Researcher: A lone tyrosine sits on a helix at this site, which also takes in leucines, glutamines and a lysine-bearing loop. The target is an RPN2_C domain-containing protein from Rhabditida, possibly just one domain of it, and the binder is a nanobody.

The target sequence is: MRDCLYQDDAVTGEAAGLAMGLVMVGGMQTEAYQEMVQYVCDTQHDKIQRGLRTGIALLAYGQQEEAEKLIAPLLEHKSNSVLRSTAVCMLAMAYAGSGKADVVRRLLAKVAADPNQDVKRFAVIAIGFVLSKLVYFQ

The starting nanobody is: QVQLVESGGGLVQPGGSLRLSCAASRSIFEIYPVGWYRQAPGKERESVASHVPPFLNLYADSVKGRFTISRDNAKNTVYLQMNSLKPEDTAVYYCTTDDDDDPELSWGQGTQVTVSS

Predicted structure:
Amino acid sequence: MRDCLYQDDAVTGEAAGLAMGLVMVGGMQTEAYQEMVQYVCDTQHDKIQRGLRTGIALLAYGQQEEAEKLIAPLLEHKSNSVLRSTAVCMLAMAYAGSGKADVVRRLLAKVAADPNQDVKRFAVIAIGFVLSKLVYFQ
Amino acid sequence: QVQLVESGGGLVQPGGSLRLSCAASRSIFEIYPVGWYRQAPGKERESVASHVPPFLNLYADSVKGRFTISRDNAKNTVYLQMNSLKPEDTAVYYCTTDDDDDPELSWGQGTQVTVSS
């Protein structure tokens, strides 16, 4: 799976990035995280970047506050919007279904103020993930 | 605001090593990213390496395997260990917490690295 990422083939790389994330869902392996973040910043292919961003976000799935040490510095990275958008996706996964108002407020701040349109777009989607918990309502 | 001071530059032969330091006036590196940048004469400033707390180190393709970031929290300092230096690594090296097109406001003096035989 790692070898497919290194081939830098857009279609194969996107699938491999997503597959690595799915295999390691909710796992915080330092080596995998480091490698995936390095590649999401380096790649020239939009599809590979999408797959890696999703894969990195899945590493944080369900971790909530435990993931905040990783998320917070990425979320506020001034010069690199790829890192900020990745952090937004990590918030979505870490707090998926949690409904936590403080997380929604942080995401709304990105929607309102981040200079990068992709970060804003991902922040809107992330609010949906945080609020997506199905509670049996009438 | 926080002052960042670069040091440790010098003249070395190709294949040599240098260790650059980025010293902060207060403790920030446990919380905030720090980036290493360089600018060769007549070229645009480029990112070399970035430290993102708590443990993430990112490198440009041109320096991977040769440069290593480390952090000393007690000294409020981040280091850039530069090994296997090449003439194309010759530049003024800067550290900062932001990428800014106007270095006069956000950039220190930098530290000169010259790789020449």

Modeller: The structures and binding changes here are computational predictions, not observations. Numbering runs sequentially along each chain, without an antibody scheme. At the start, the binder's CDR2 loop lies across the target's helices, including that tyrosine, Tyr33, while CDR3 reaches the target's loop at Lys78 and Ser79.

Researcher: How does Pro54Gly alter the way the binder recognises the target?

Modeller: Predicted recognition worsens sharply. Pro54, in CDR2, rests against target Leu70, whereas the glycine mutant cannot be placed reliably on the target. Glycine removes a nonpolar ring and frees the backbone, so it may cost both contact and loop shape. The starting design remains the baseline.

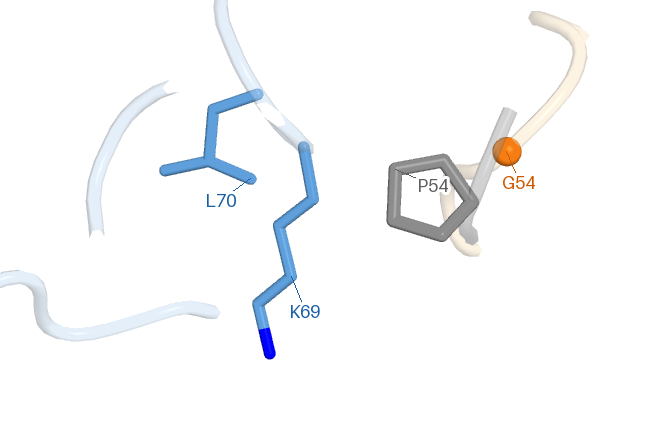
Pro54Gly near target Lys69 and Leu70, with the old side chain in gray, the new residue in orange and target residues in blue. Here and below, any dashes link polar atoms that lie close in one sampled model; the text counts only contacts that most of the models share.

Researcher: Does Asp98Gln leave affinity intact?

Modeller: Yes, predicted affinity is about the same. Asp98, in CDR3, lies against target Lys78. Glutamine keeps that contact, touches target His77 and hydrogen-bonds to the target backbone at Glu76 and Lys78. Binder Asp99 and Asp102 also gain backbone hydrogen bonds to Lys78. Extra polar bonds may only repay the cost of displacing water. Asp98 stays.

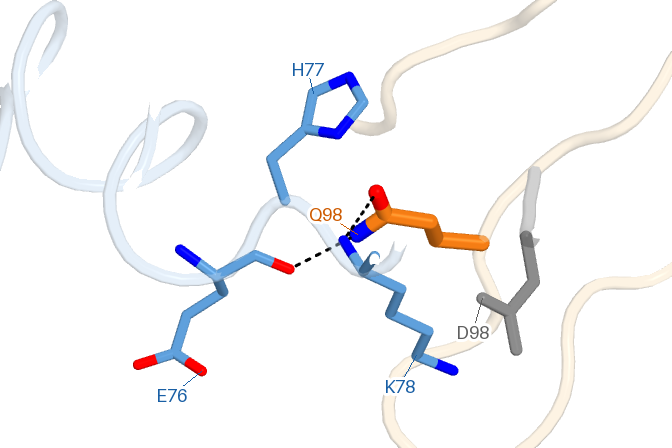
Asp98Gln beside target Glu76, His77 and Lys78, with the old binder laid onto the new pose.

Researcher: Tell me if Asn57Val/Glu104Gly compromises binding.

Modeller: It doesn't; it strengthens predicted binding. In CDR2, position 57 keeps its backbone hydrogen bond to target Gln34. In CDR3, Glu104 has no stable contact, but Gly104 makes a backbone hydrogen bond to target Lys78. That lysine also gains a salt bridge with binder Asp100, a backbone hydrogen bond with Asp102 and contact with Leu105, while binder Val52 loses target Leu74. This mutant alone cannot divide the credit, and both mutations enter the baseline.

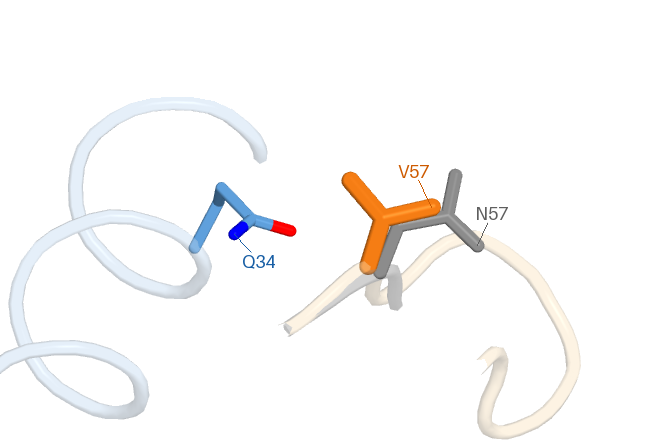
Asn57Val beside target Gln34.

Researcher: What does Tyr59Leu do to recognition?

Modeller: Modelled recognition is essentially unchanged. This CDR2 position makes a backbone hydrogen bond to target Gln38 with either residue, which probably explains why the aromatic ring is dispensable. The baseline keeps Tyr59.

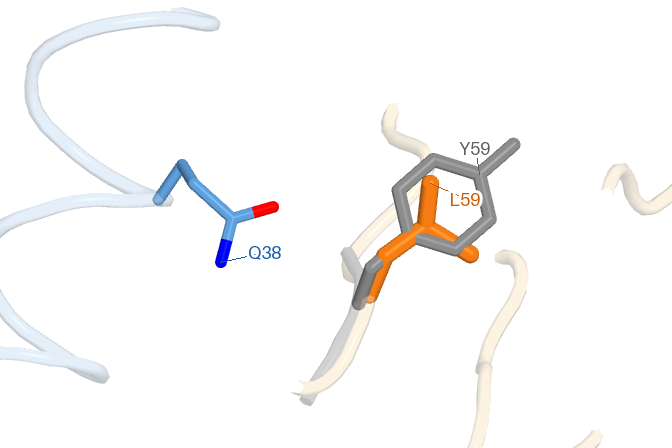
Tyr59Leu beside target Gln38.

Researcher: Is affinity preserved with Val52Ile?

Modeller: Predicted affinity actually increases. Val52, in CDR2, touches target Pro73, and isoleucine reaches both Pro73 and Leu74. It keeps valine's branched shape and adds one carbon, which plausibly fills this nonpolar patch better. Ile52 joins the baseline.

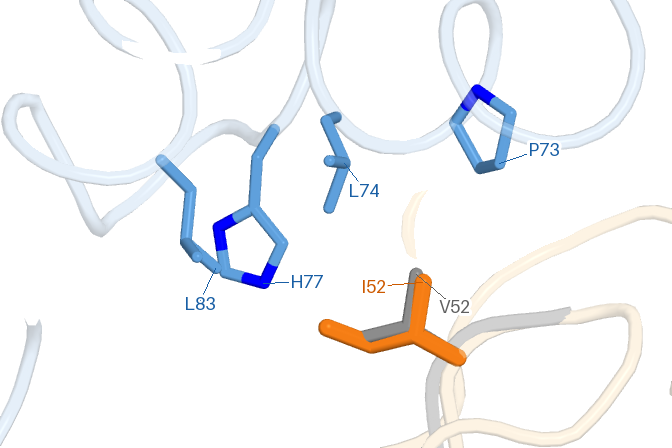
Val52Ile among target Pro73, Leu74, His77 and Leu83.

Researcher: Does Pro54Thr compromise binding?

Modeller: Yes, predicted binding is severely compromised. Proline's contact with target Leu70 gives way to a complex with no dependable arrangement. Threonine offers a side chain where glycine has none, yet both fare badly, suggesting that the loop needs proline's particular shape or backbone restraint. Pro54 stays.

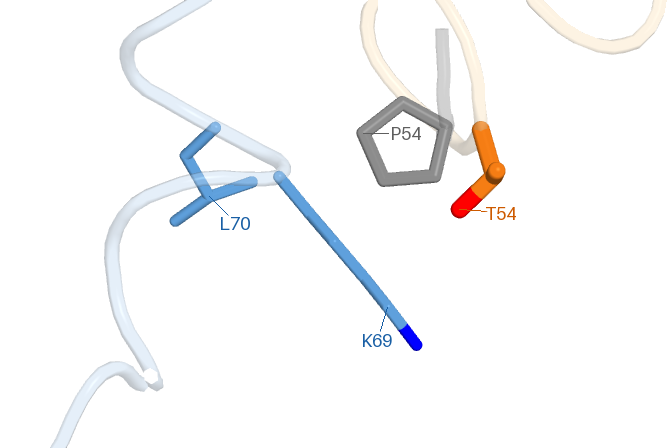
Pro54Thr near target Lys69 and Leu70, with the mutant laid onto the earlier design's pose.

Researcher: How does the reversion Gly104Glu affect recognition?

Modeller: Predicted recognition is about the same. The restored glutamate makes the backbone hydrogen bond to target Lys78 just as glycine does, so that bond does not require glycine. This points to Asn57Val as the likelier source of the earlier gain, although Ile52 is now present and the unchanged contact at 57 offers no explanation. The baseline keeps Gly104.

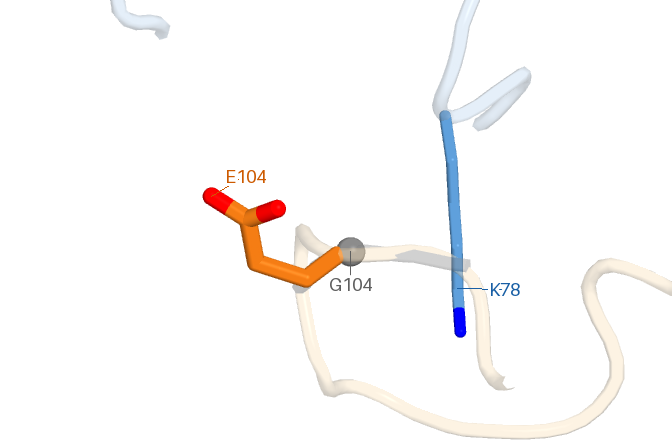
Gly104Glu beside target Lys78.

Researcher: With Ile52 in place, does Tyr59Leu leave affinity intact?

Modeller: Yes, computed affinity holds about level. The backbone hydrogen bond to target Gln38 again survives the swap, supporting the idea that this position works through its main chain. Tyr59 is retained.

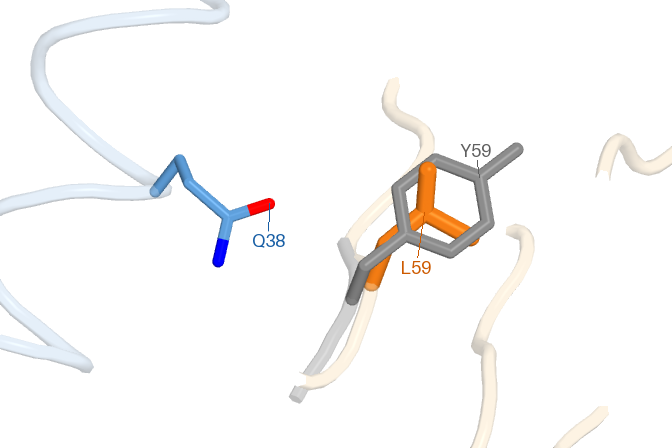
Tyr59Leu next to target Gln38.

Researcher: Tell me whether Leu56Trp compromises binding.

Modeller: Yes, binding is predicted to be far weaker. Leu56, in CDR2, nestles against target Tyr33, Gln34 and Val37, and with tryptophan no convincing complex emerges. Both residues are hydrophobic, but the broad, rigid indole probably cannot fit this stretch of helix as leucine does. Leu56 stays.

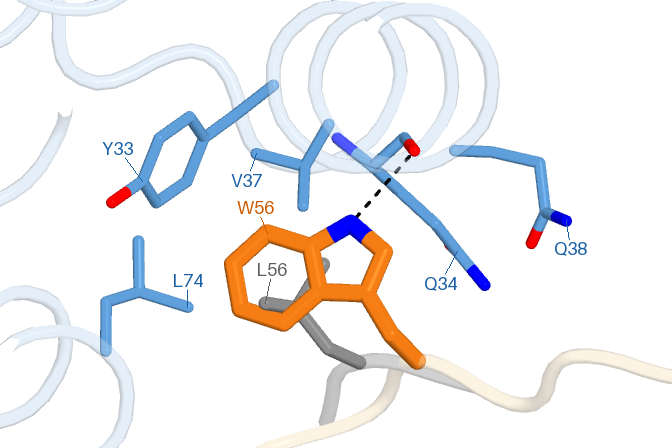
Leu56Trp among target Tyr33, Gln34, Val37, Gln38 and Leu74.

Researcher: How does Phe55Tyr/Leu105Thr change recognition?

Modeller: Modelled recognition becomes much worse. Phe55, in CDR2, contacts target Thr30, Tyr33 and Leu70, but tyrosine keeps only Thr30. Leu105, in CDR3, lies against target Lys78 and Ser79, while threonine makes no lasting contact. Binder Pro33 also loses target Pro73, and binder Tyr37 and Asp98 lose their hydrogen bonds to target Ser79 and the Lys78 backbone, respectively. Both mutations put a hydroxyl where a nonpolar side chain makes contact, so either could be responsible. Neither is kept.

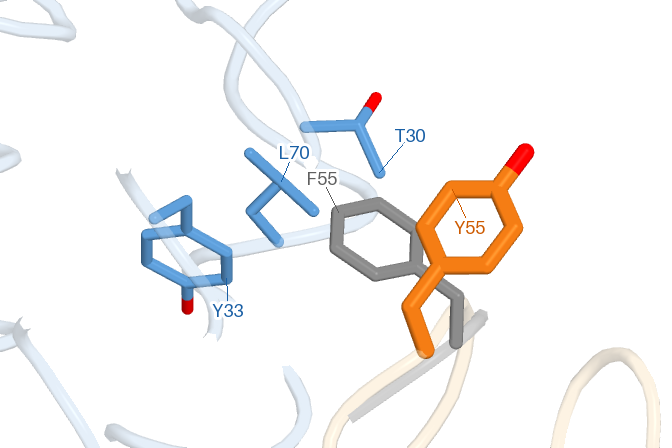
Phe55Tyr beside target Thr30, Tyr33 and Leu70.

Researcher: Does Pro53Val leave affinity intact?

Modeller: No, predicted affinity drops steeply. Pro53, in CDR2, only grazes target Lys69 and Pro73, yet the valine mutant has no trustworthy placement. Such light contact doesn't explain the loss; the proline may instead shape the turn that presents its neighbours. Pro53 stays.

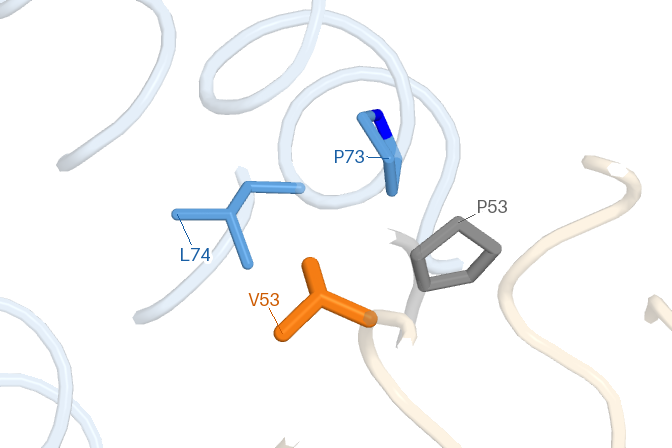
Pro53Val near target Pro73 and Leu74.

Researcher: Tell me if Asp100Trp/Gly104Trp compromises binding.

Modeller: Yes, expected binding suffers greatly. Both original CDR3 residues make backbone hydrogen bonds to target Lys78, and Asp100 adds a salt bridge. Trp100 merely brushes target Pro73, Glu76 and Lys78, Trp104 finds no steady partner, and binder Pro33 loses target Pro73. Lost charge pairing, added bulk or both could be the cause. The baseline takes neither mutation.

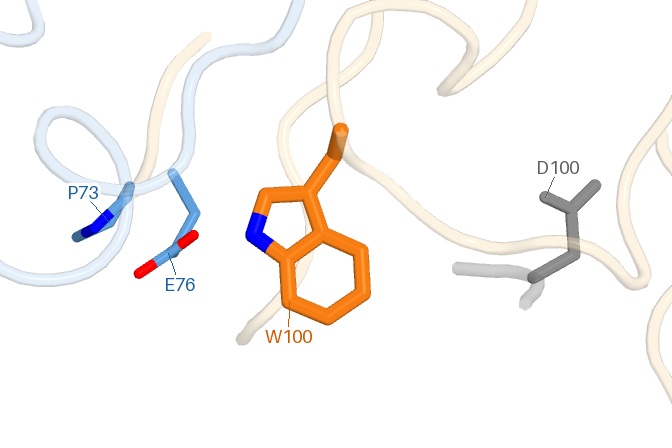
Asp100Trp near target Pro73 and Glu76, with the old binder laid onto the new pose.

Researcher: How does Phe29Ser alter recognition?

Modeller: Predicted recognition improves. Neither residue at this CDR1 position touches the target consistently, so the contacts don't explain the gain. A small polar side chain might let the binder's loops settle differently, but that is conjecture. Ser29 enters the baseline.

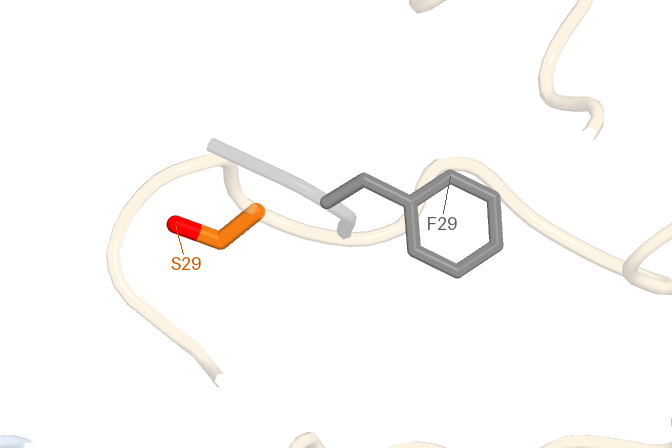
Phe29Ser, with the old binder laid onto the new pose and no target residue close enough to draw.

Researcher: Is affinity preserved with Leu58Gln/Asp98Trp?

Modeller: No, computed affinity falls a long way. Leu58, in CDR2, sits against target Val37, Gln38 and Leu83, while binder Asp98 touches target Lys78 and hydrogen-bonds to its backbone. The mutant cannot be positioned with confidence. Glutamine may be too polar for a largely nonpolar patch, or tryptophan too bulky at 98, where glutamine is tolerated in the starting design. The effects cannot be separated, and neither mutation is kept.

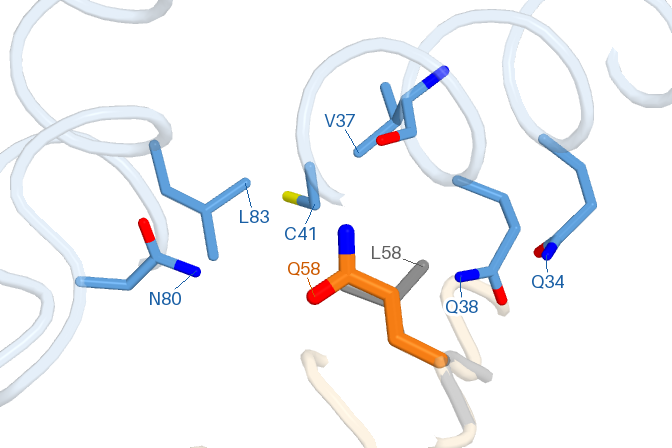
Leu58Gln near target Val37, Gln38, Cys41 and Leu83, with the mutant laid onto the earlier design's pose.

Researcher: Does Leu56Val/Leu58Val compromise binding?

Modeller: Yes, predicted binding is heavily compromised. Together these CDR2 leucines cover target Tyr33, Gln34, Val37, Gln38 and Leu83, and the double mutant finds no reliable fit. Valine is nonpolar too, but shorter and branched nearer the backbone, so it may fall short at one or both positions. Both leucines stay.

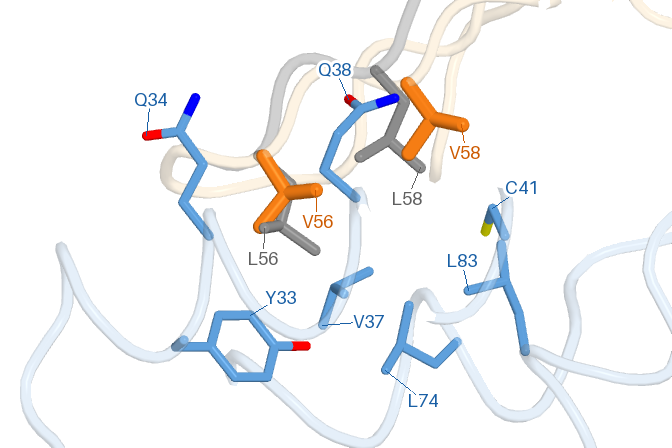
Leu56Val/Leu58Val among target Tyr33, Gln34, Val37, Gln38 and Leu83.

Researcher: Which design comes out best overall?

Modeller: The one carrying Phe29Ser/Val52Ile/Asn57Val/Glu104Gly. Its predicted binding is far better than the starting design's, with moderate confidence in the modelled interface.

Its sequence is: QVQLVESGGGLVQPGGSLRLSCAASRSISEIYPVGWYRQAPGKERESVASHIPPFLVLYADSVKGRFTISRDNAKNTVYLQMNSLKPEDTAVYYCTTDDDDDPGLSWGQGTQVTVSS

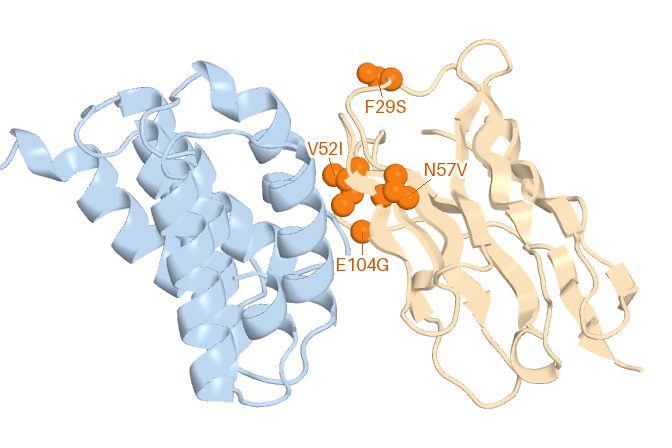
The whole final complex, with the target in pale blue, the binder in pale orange and side chains that differ from the start as orange spheres.

Researcher: What does this target want from a binder?

Modeller: The predictions favor a closely fitted, nonpolar CDR2 against the helices. That means binder Ile52 on target Pro73, Leu74 and His77, and prolines at 53 and 54, probably to hold the turn. They also favor keeping binder Phe55 on target Thr30, Tyr33 and Leu70, and leucines at 56 and 58 around target Val37, though the evidence for 55 and 58 comes only from double mutants.

Binder positions 57 and 59 make backbone hydrogen bonds to target Gln34 and Gln38. Valine appears to suit 57, and 59 accepts tyrosine or leucine. In the framework, Lys64 pairs with target Asp42, an untested contact. CDR3 gathers around target Lys78 with an acidic Asp100, backbone hydrogen bonds and a nonpolar Leu105, while 104 accepts glycine or glutamate. Away from the interface, serine is favored over phenylalanine at 29.

The predictions argue against replacing either CDR2 proline, putting tryptophan at 56 or shortening both leucines. With less certainty about the individual causes, they also disfavor adding polar groups to the nonpolar contacts or crowding CDR3 with tryptophans.